Researcher: The target is ClpS, the bacterial adapter protein of the ATP-dependent Clp protease, and the binder is a nanobody.

The target sequence is: MTRKIQNQNSLDGQLSTAEKTETKSPSMYRVVLINDDYTPMDFVVWLIQTVFFKPEEEATLLMLDVHQKGRGICGIYPYDVARTKVMQVKELTQKHEHPLECIMEVET

The starting nanobody is: QLQLVESGGGLVQAGGSMRLSCAASGSVGRYSDGWHRQAPGKQRELVAAILGGATYYDDSVKGRFTISRDNTKNTVYLQMNSLKVEDTAVYYCARFILFGGPRWYWGQGTQVTVSS

In silico complex, binder last:
């Protein structure tokens, strides 16, 4: 059910334009992998290549960054794309039975 | 048995430059070479890494440090320019093996001290 916005281009002269604009400025989101001690490193590389379209060398360096720093940014996207990327990671980690976590955070 | 030996560290004034070298003895399959550093009281952190044609830099050094490798000498370099006092640390050469174990090989470390 997609009732997400029945603002209908609405009428809106009643809405304070400046106030409404500022409360919902579009944001970009970073998609972040969180390190764990159980997910195989080669699975993480494959996942980065598959979901985030990075070549093997770049995916390997990103995996090392996640391993060393505890987290790493895989890409920055608009909300709907970022959410899709997080869902794609979750589907793959569940299918392959790995606990790797993926989150999204607002990019400031 | 793989050994990594760093050289090139020392004392340098802020704004100066320094080049670290890491000579590897031995070859292993597919690997990534990198530089890590550990400042007093802090955890060791990845500074730069290289694998094939791809490079990675920590944001704190991007634009100032350059990692490179000479495959004929089995040596990896870190060129450090525009050095800051905050770059003071022990710098470790590291090789990560993509498959097989053990995964990490570390050098002994070389001290870099940046004075103001």
């Amino acid at each position: 059910m997609t009732r997400k916005i029945q603002n209908q281009n609405s009428l809106d002269g009643q809405l304070s334009t400046a106030e409404k604009t500022e409360t919902k400025s579009p944001s970009m989101y970073r998609v972040v992998l969180i390190n764990d001690d159980y997910t195989p490193m080669d699975f993480v590389v494959w996942l980065i290549q598959t979901v985030f379209f990075k070549p093997e060398e770049e995916a390997t360096l990103l995996m090392l960054d996640v391993h060393q720093k505890g987290r790493g940014i895989c890409g920055i996207y608009p909300y709907d794309v970022a959410r899709t990327k997080v869902m794609q990671v979750k589907e793959l980690t569940q299918k392959h039975e790995h606990p790797l976590e993926c989150i999204m955070e607002v990019e400031t | 048995q793989l050994q990594l030996v760093e050289s090139g560290g020392g004392l340098v004034q802020a704004g100066g430059s320094m080049r670290l070298s890491c000579a590897a003895s031995g070859s292993v399959g597919r690997y990534s070479d990198g530089w890590h550093r550990q400042a007093p009281g802090k955890q060791r952190e990845l500074v730069a890494a290289i694998l094939g044609g791809a490079t990675y830099y920590d944001d704190s050094v991007k634009g100032r440090f350059t990692i490179s490798r000479d495959n004929t000498k089995n040596t990896v370099y870190l060129q450090m320019n525009s050095l800051k006092v905050e770059d003071t640390a022990v710098y470790y050469c590291a090789r990560f093996i993509l498959f097989g174990g053990p995964r990490w090989y570390w050098g002994q470390g070389t001290q870099v001290t940046v004075s103001s």

Which part of ClpS is the site?

Modeller: It is a helical surface made up of Met41 and residues between Glu56 and Lys69. Numbering runs sequentially along each chain, with no antibody scheme. Nothing here is measured: the structures and all changes in binding are computed predictions.

Researcher: Each mutant is compared with the incumbent, the best design so far. What does A54P, in the binder's CDR2, do?

Modeller: The modelled interaction gets weaker, so Ala54 stays. Proline restricts the backbone, but neither design is placed reliably on ClpS, so contacts cannot explain the loss.

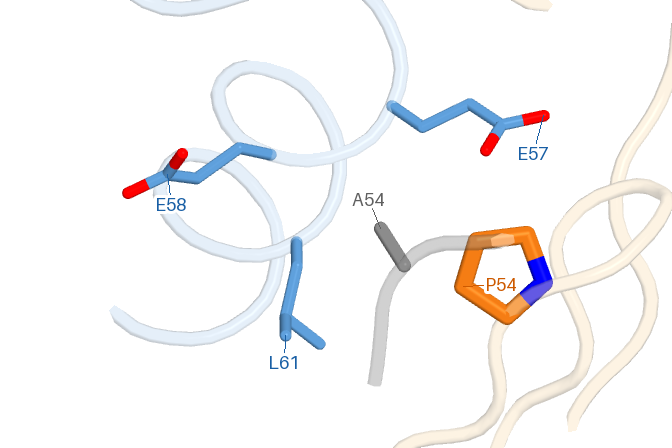
A54P is shown with target Glu57, Glu58 and Leu61, the old side chain in gray, the new one in orange and the target's residues in blue. Only one of the repeated predictions is pictured each time, with dashes for its possible hydrogen bonds; the text goes by what most predictions agree on, which may be fewer bonds.

Researcher: What about Y56E, also in CDR2?

Modeller: It weakens the predicted interaction. An aromatic ring gives way to a negative charge, but with both poses uncertain, I cannot say which of those changes matters.

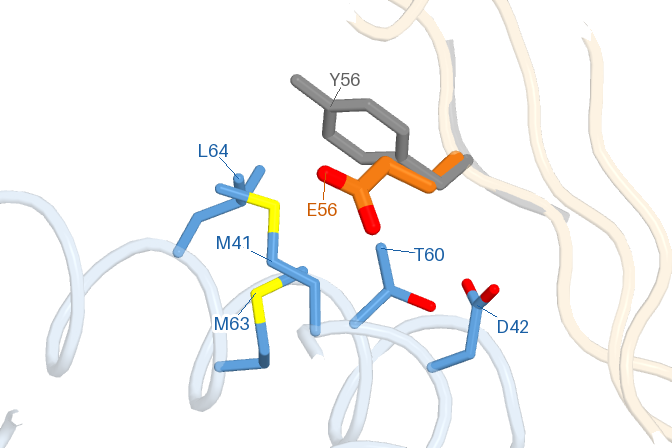
Y56E is shown with target Met41, Asp42, Thr60, Met63 and Leu64, the old binder laid onto the new pose.

Researcher: And L98W, in CDR3?

Modeller: Predicted binding is weaker, and the binder keeps Leu98. Tryptophan is much bulkier than leucine, though there is no dependable pose in which to look for crowding.

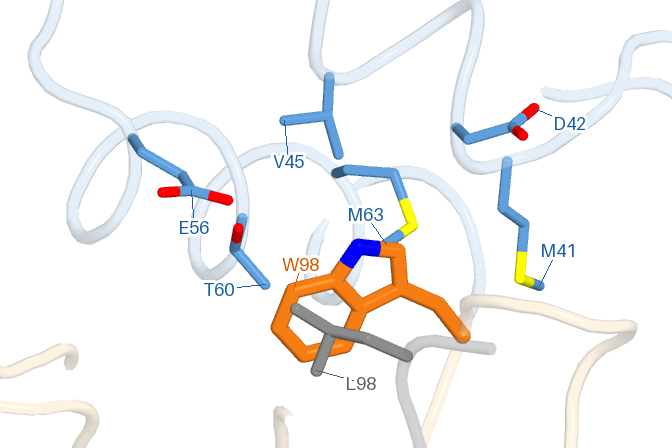
L98W is shown with target Met41, Asp42, Val45, Glu56, Thr60 and Met63.

Researcher: How does W104I fare, further along CDR3?

Modeller: The computed interaction weakens. Isoleucine is still hydrophobic but lacks tryptophan's broad ring and hydrogen-bond donor. Neither design has a trustworthy set of contacts to compare.

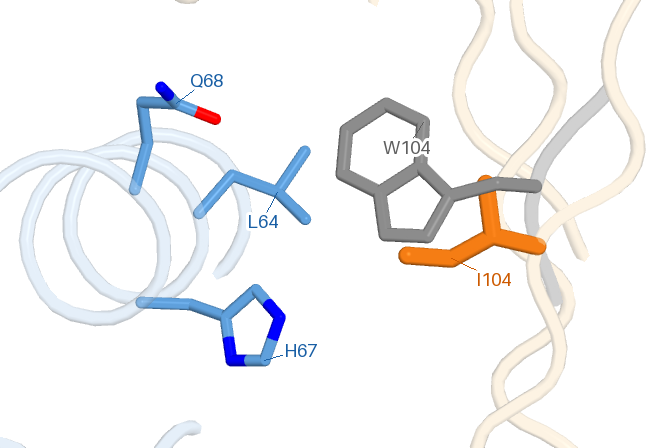
W104I is shown with target Leu64, His67 and Gln68.

Researcher: What happens with R30V, in CDR1?

Modeller: The modelled interaction is about the same, and the incumbent stays. Trading a long, positive side chain for a short, nonpolar one leaves the binder's placement unresolved.

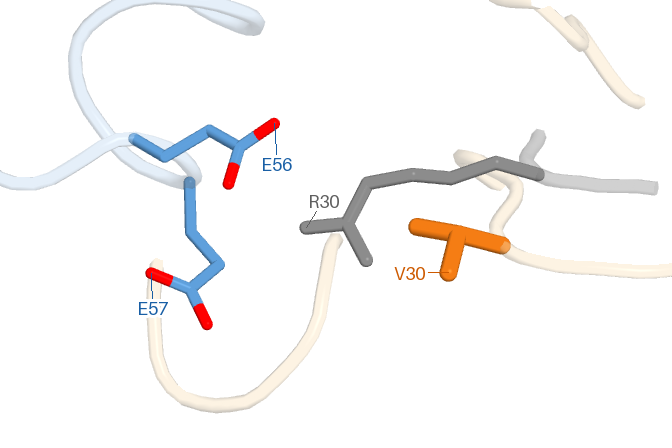
R30V is shown with target Glu56 and Glu57.

Researcher: Back in CDR3, what does W104Q do?

Modeller: This mutant is predicted to bind more weakly, again without a settled pose. Neither polar glutamine nor nonpolar isoleucine stands in for the binder's Trp104, which suggests that the large ring is useful.

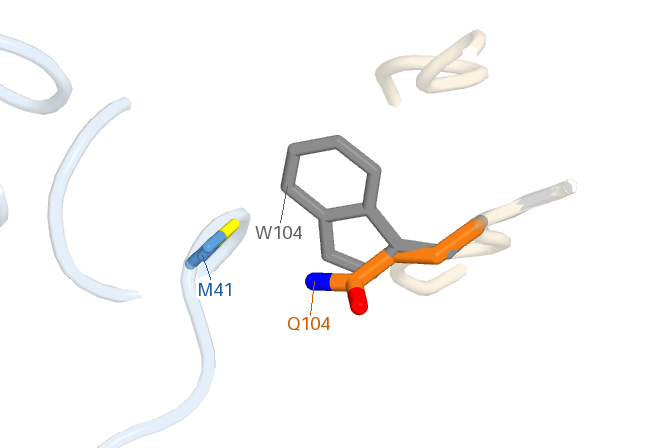
W104Q is shown with target Met41, the old binder laid onto the new pose.

Researcher: What about S32D in CDR1 together with Y56S in CDR2?

Modeller: Together they weaken the modelled interaction, and the pair is dropped. One adds a negative charge and the other removes a ring. The poses remain uncertain, and this mutant alone cannot separate the two effects.

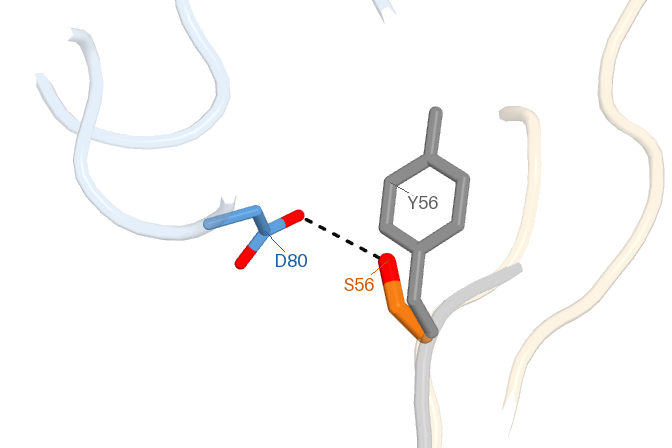
Y56S is shown with target Asp80, the old binder laid onto the new pose.

Researcher: And F96I, in CDR3?

Modeller: Computed binding gets weaker, so Phe96 is retained. A branched side chain may be a poor substitute for the flat ring, but no reliable contacts support that guess.

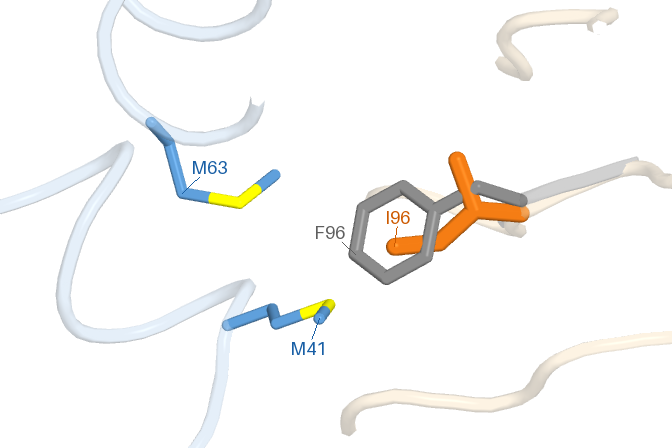
F96I is shown with target Met41 and Met63, the old binder laid onto the new pose.

Researcher: What does G52V do in CDR2?

Modeller: It gives a weaker predicted interaction. Glycine allows backbone turns that valine resists, so the loop's shape may suffer, although the docking is too uncertain to tell.

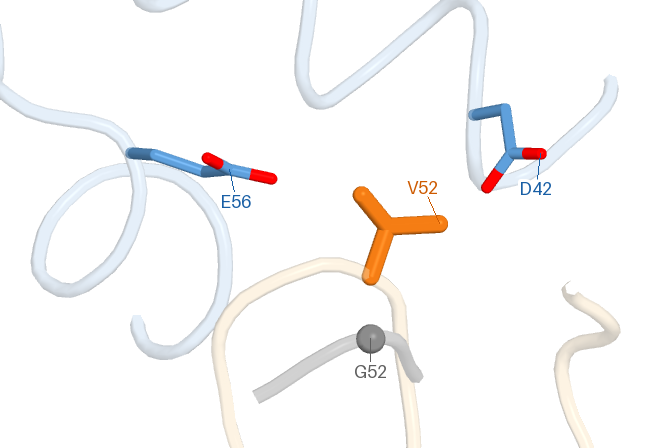
G52V is shown with target Asp42 and Glu56, the old binder laid onto the new pose.

Researcher: What about Y56S on its own?

Modeller: The modelled interaction gets stronger, and this mutant becomes the incumbent. Where the tyrosine version has no reliable placement, binder Ser56 now rests against target Leu61. Since glutamate does worse here, the position seems to favor something small and uncharged. The result also points to Asp32 as the liability in the earlier pair.

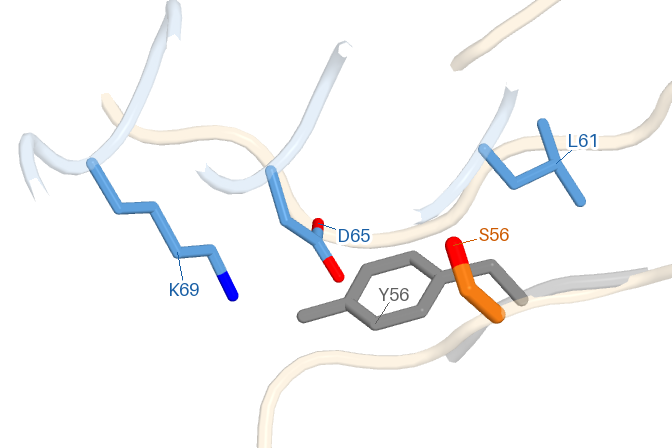
Y56S is shown with target Leu61, Asp65 and Lys69.

Researcher: With Ser56 carried forward, what does S32V do in CDR1?

Modeller: Predicted binding becomes much stronger, and Val32 joins the incumbent. The binder's Ser32 only grazes target Leu61 and Leu64, whereas valine sits snugly against both. Covering those leucines with a nonpolar side chain probably explains the gain, and would also explain why a charged aspartate does poorly. Binder Leu46 loses its packing against target Lys69, apparently an affordable loss.

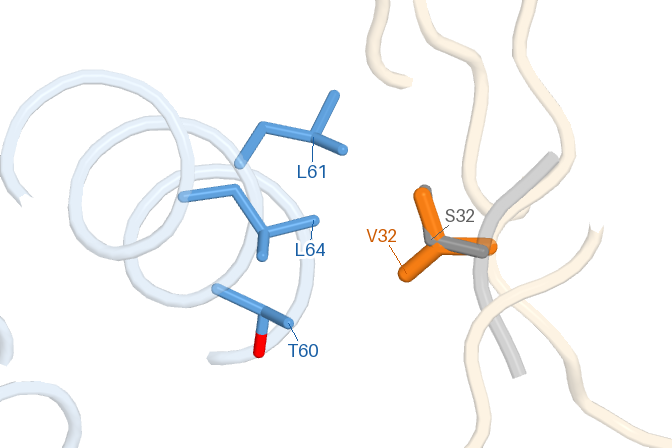
S32V is shown with target Thr60, Leu61 and Leu64.

Researcher: How does D58K fare, at the end of CDR2?

Modeller: The computed interaction is weaker. Binder Asp58 lies against target Lys69 and forms a salt bridge with it, while the new lysine hardly reaches that residue. Binder Ser56 also comes away from target Leu61. Turning an attractive pair of charges into two positive ones is the likely cause.

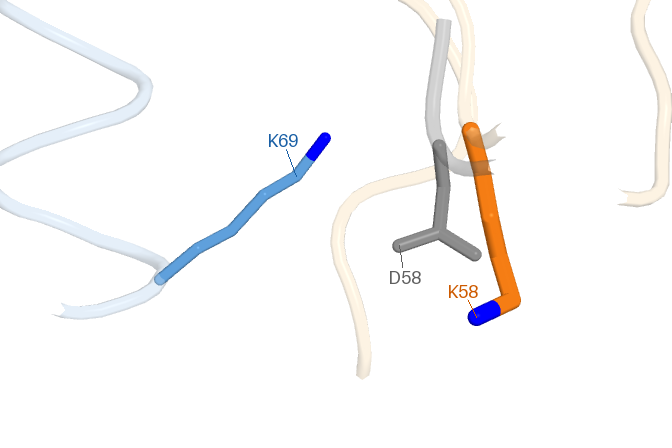
D58K is shown with target Lys69.

Researcher: And D58F, at the same position?

Modeller: That weakens modelled binding too, so Asp58 stays. Phenylalanine still leans on target Lys69, and binder Tyr57 gains a backbone hydrogen bond to that lysine, but the salt bridge is gone. Those contacts seem unable to make up for the charge pairing.

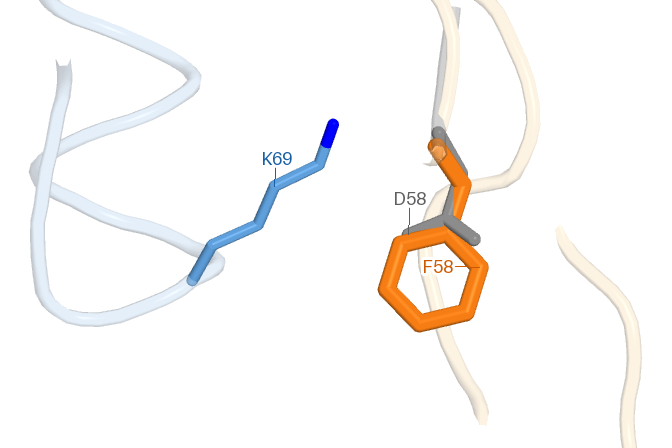
D58F is shown with target Lys69.

Researcher: What about L51D in CDR2 with F96K in CDR3?

Modeller: The predicted interaction gets far weaker, and neither replacement is kept. In the incumbent, Leu51 lies across target Glu57, Thr60 and Leu61, and Phe96 covers target Met41 and Leu64. The mutant no longer has a dependable pose. Aspartate may be repelled by Glu57, and lysine would put a charge on a nonpolar patch, but the blame cannot be divided between them.

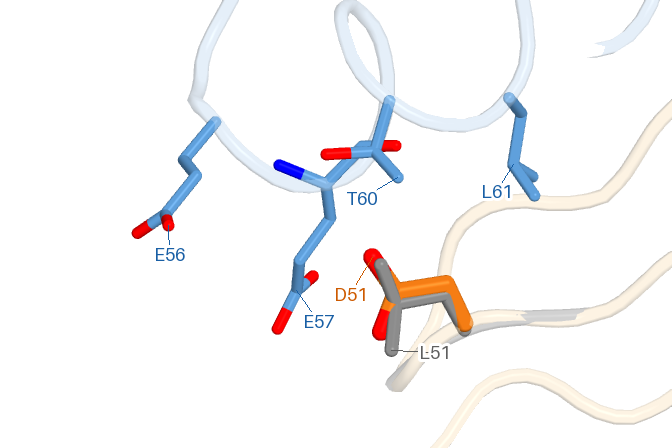
L51D is shown with target Glu56, Glu57, Thr60 and Leu61, the mutant laid onto the earlier design's pose.

Researcher: What about L51Y in CDR2 with G101L in CDR3?

Modeller: This pair strengthens the modelled interaction, and both are carried forward. Binder Tyr51 keeps leucine's contacts with target Glu57, Thr60 and Leu61, and also reaches target Glu56, touching it and forming a hydrogen bond. Position 101 has no lasting contact with ClpS as either glycine or leucine.

Elsewhere, binder Phe96 now meets target His67, binder Trp104 gains a hydrogen bond to target Gln68, and binder Leu98 trades target Met41 for Thr60. Binder Arg30 loses its salt bridge to target Glu57. With both replacements arriving together, this mutant cannot assign the credit to either.

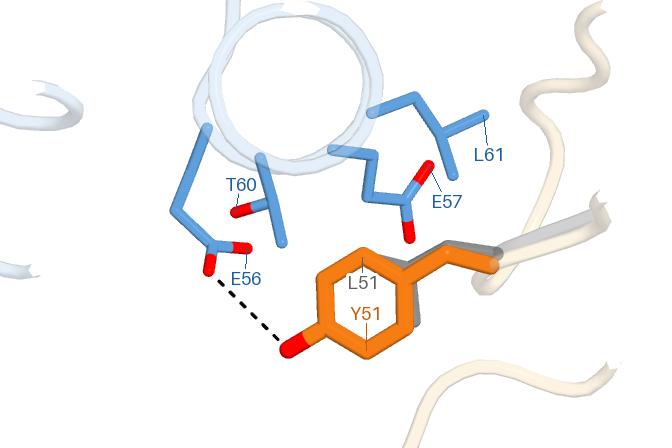
L51Y is shown with target Glu56, Glu57, Thr60 and Leu61.

Researcher: On that incumbent, what does D58Y do?

Modeller: Binding is predicted to weaken. Tyrosine only brushes target Lys69, where Asp58 makes a salt bridge, and binder Leu46 loses its backbone hydrogen bond to the same lysine. Lysine, phenylalanine and tyrosine all fall short of aspartate, which suggests that the negative charge is what matters.

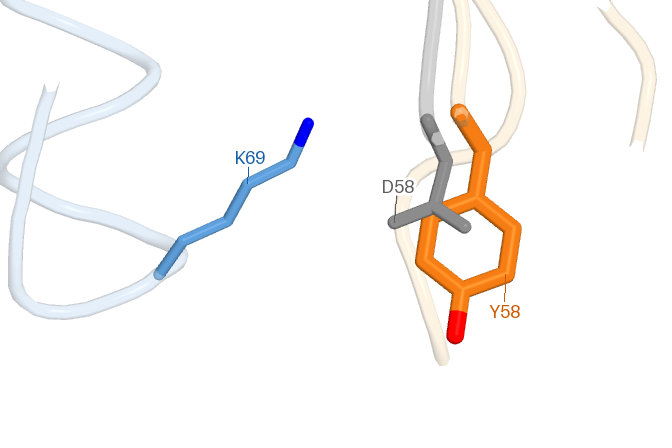
D58Y is shown with target Lys69.

Researcher: What happens with Y51L, which restores leucine while keeping Leu101?

Modeller: The computed interaction barely changes, and the incumbent keeps Tyr51. Leucine gives up the hydrogen bond and packing with target Glu56 but still covers Glu57, Thr60 and Leu61. Tyrosine's extra reach therefore seems to add little, and G101L becomes the likelier source of the pair's gain. Direct contacts do not explain that, though an effect on the shape of CDR3 is possible.

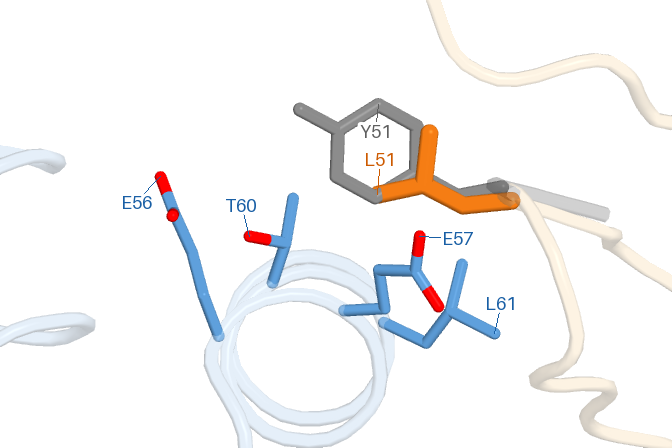
Y51L is shown with target Glu56, Glu57, Thr60 and Leu61.

Researcher: And R30K, in CDR1?

Modeller: Modelled binding holds about level, and Arg30 stays. In the incumbent, this arginine forms a salt bridge with target Glu56, which lysine scarcely touches. The bridge appears dispensable, in keeping with the neutral result for valine in the starting design.

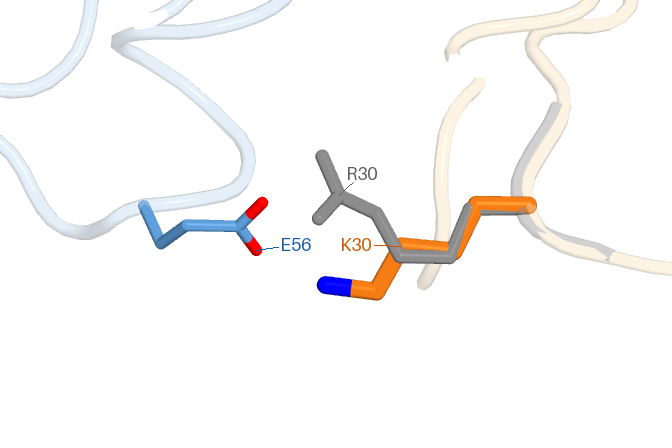
R30K is shown with target Glu56.

Researcher: What does Y51F do in CDR2?

Modeller: It leaves the predicted interaction much the same, so the incumbent stands. Without the hydroxyl, the ring loses its contacts with target Glu56 but stays against Glu57, Thr60 and Leu61. Binder Phe96 also slips off target His67. Leucine, phenylalanine and tyrosine fare alike, so the packing they share probably matters more than the hydrogen bond.

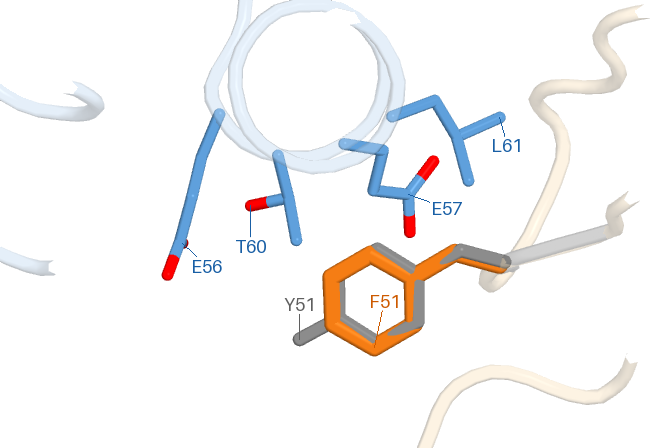
Y51F is shown with target Glu56, Glu57, Thr60 and Leu61.

Researcher: Which design is best overall?

Modeller: It is the one carrying S32V, L51Y, Y56S and G101L. Its modelled interaction is far stronger than the starting design's, and its interface is predicted with confidence.

Its sequence is: QLQLVESGGGLVQAGGSMRLSCAASGSVGRYVDGWHRQAPGKQRELVAAIYGGATSYDDSVKGRFTISRDNTKNTVYLQMNSLKVEDTAVYYCARFILFGLPRWYWGQGTQVTVSS

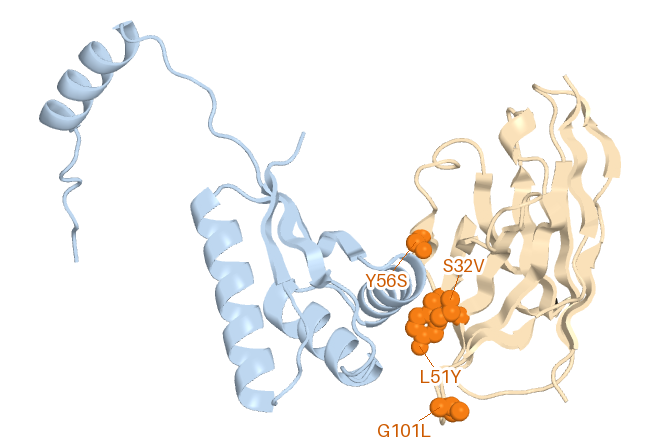
The whole final complex is shown with the target in pale blue, the binder in pale orange and the side chains that differ from the start as orange spheres.

Researcher: What does this target want from a binder?

Modeller: The predictions favor nonpolar cover for target Leu61, Leu64 and Met41. On the binder, that means a compact hydrophobic residue such as valine at 32, a small uncharged one such as serine at 56, and leucine or an aromatic ring at 51. They also favor keeping the CDR3 rings: Phe96 against target Met41, Leu64 and His67, and Trp104 against target Leu64 and Gln68.

Around that patch, binder Ala54 sits against target Glu57 and Glu58, and binder Leu98 against target Thr60. Leucine at binder position 101 appears helpful without steadily touching ClpS. Among the polar contacts, the best supported is the salt bridge from binder Asp58 to target Lys69, while the bonds to target Glu56 look optional.

The predictions argue against removing the negative charge at binder position 58, adding one at 32 or 56, or charging 51 and 96 together. With less structural support, they also disfavor valine at 52, proline at 54, tryptophan at 98, and the loss of either ring at 96 or 104.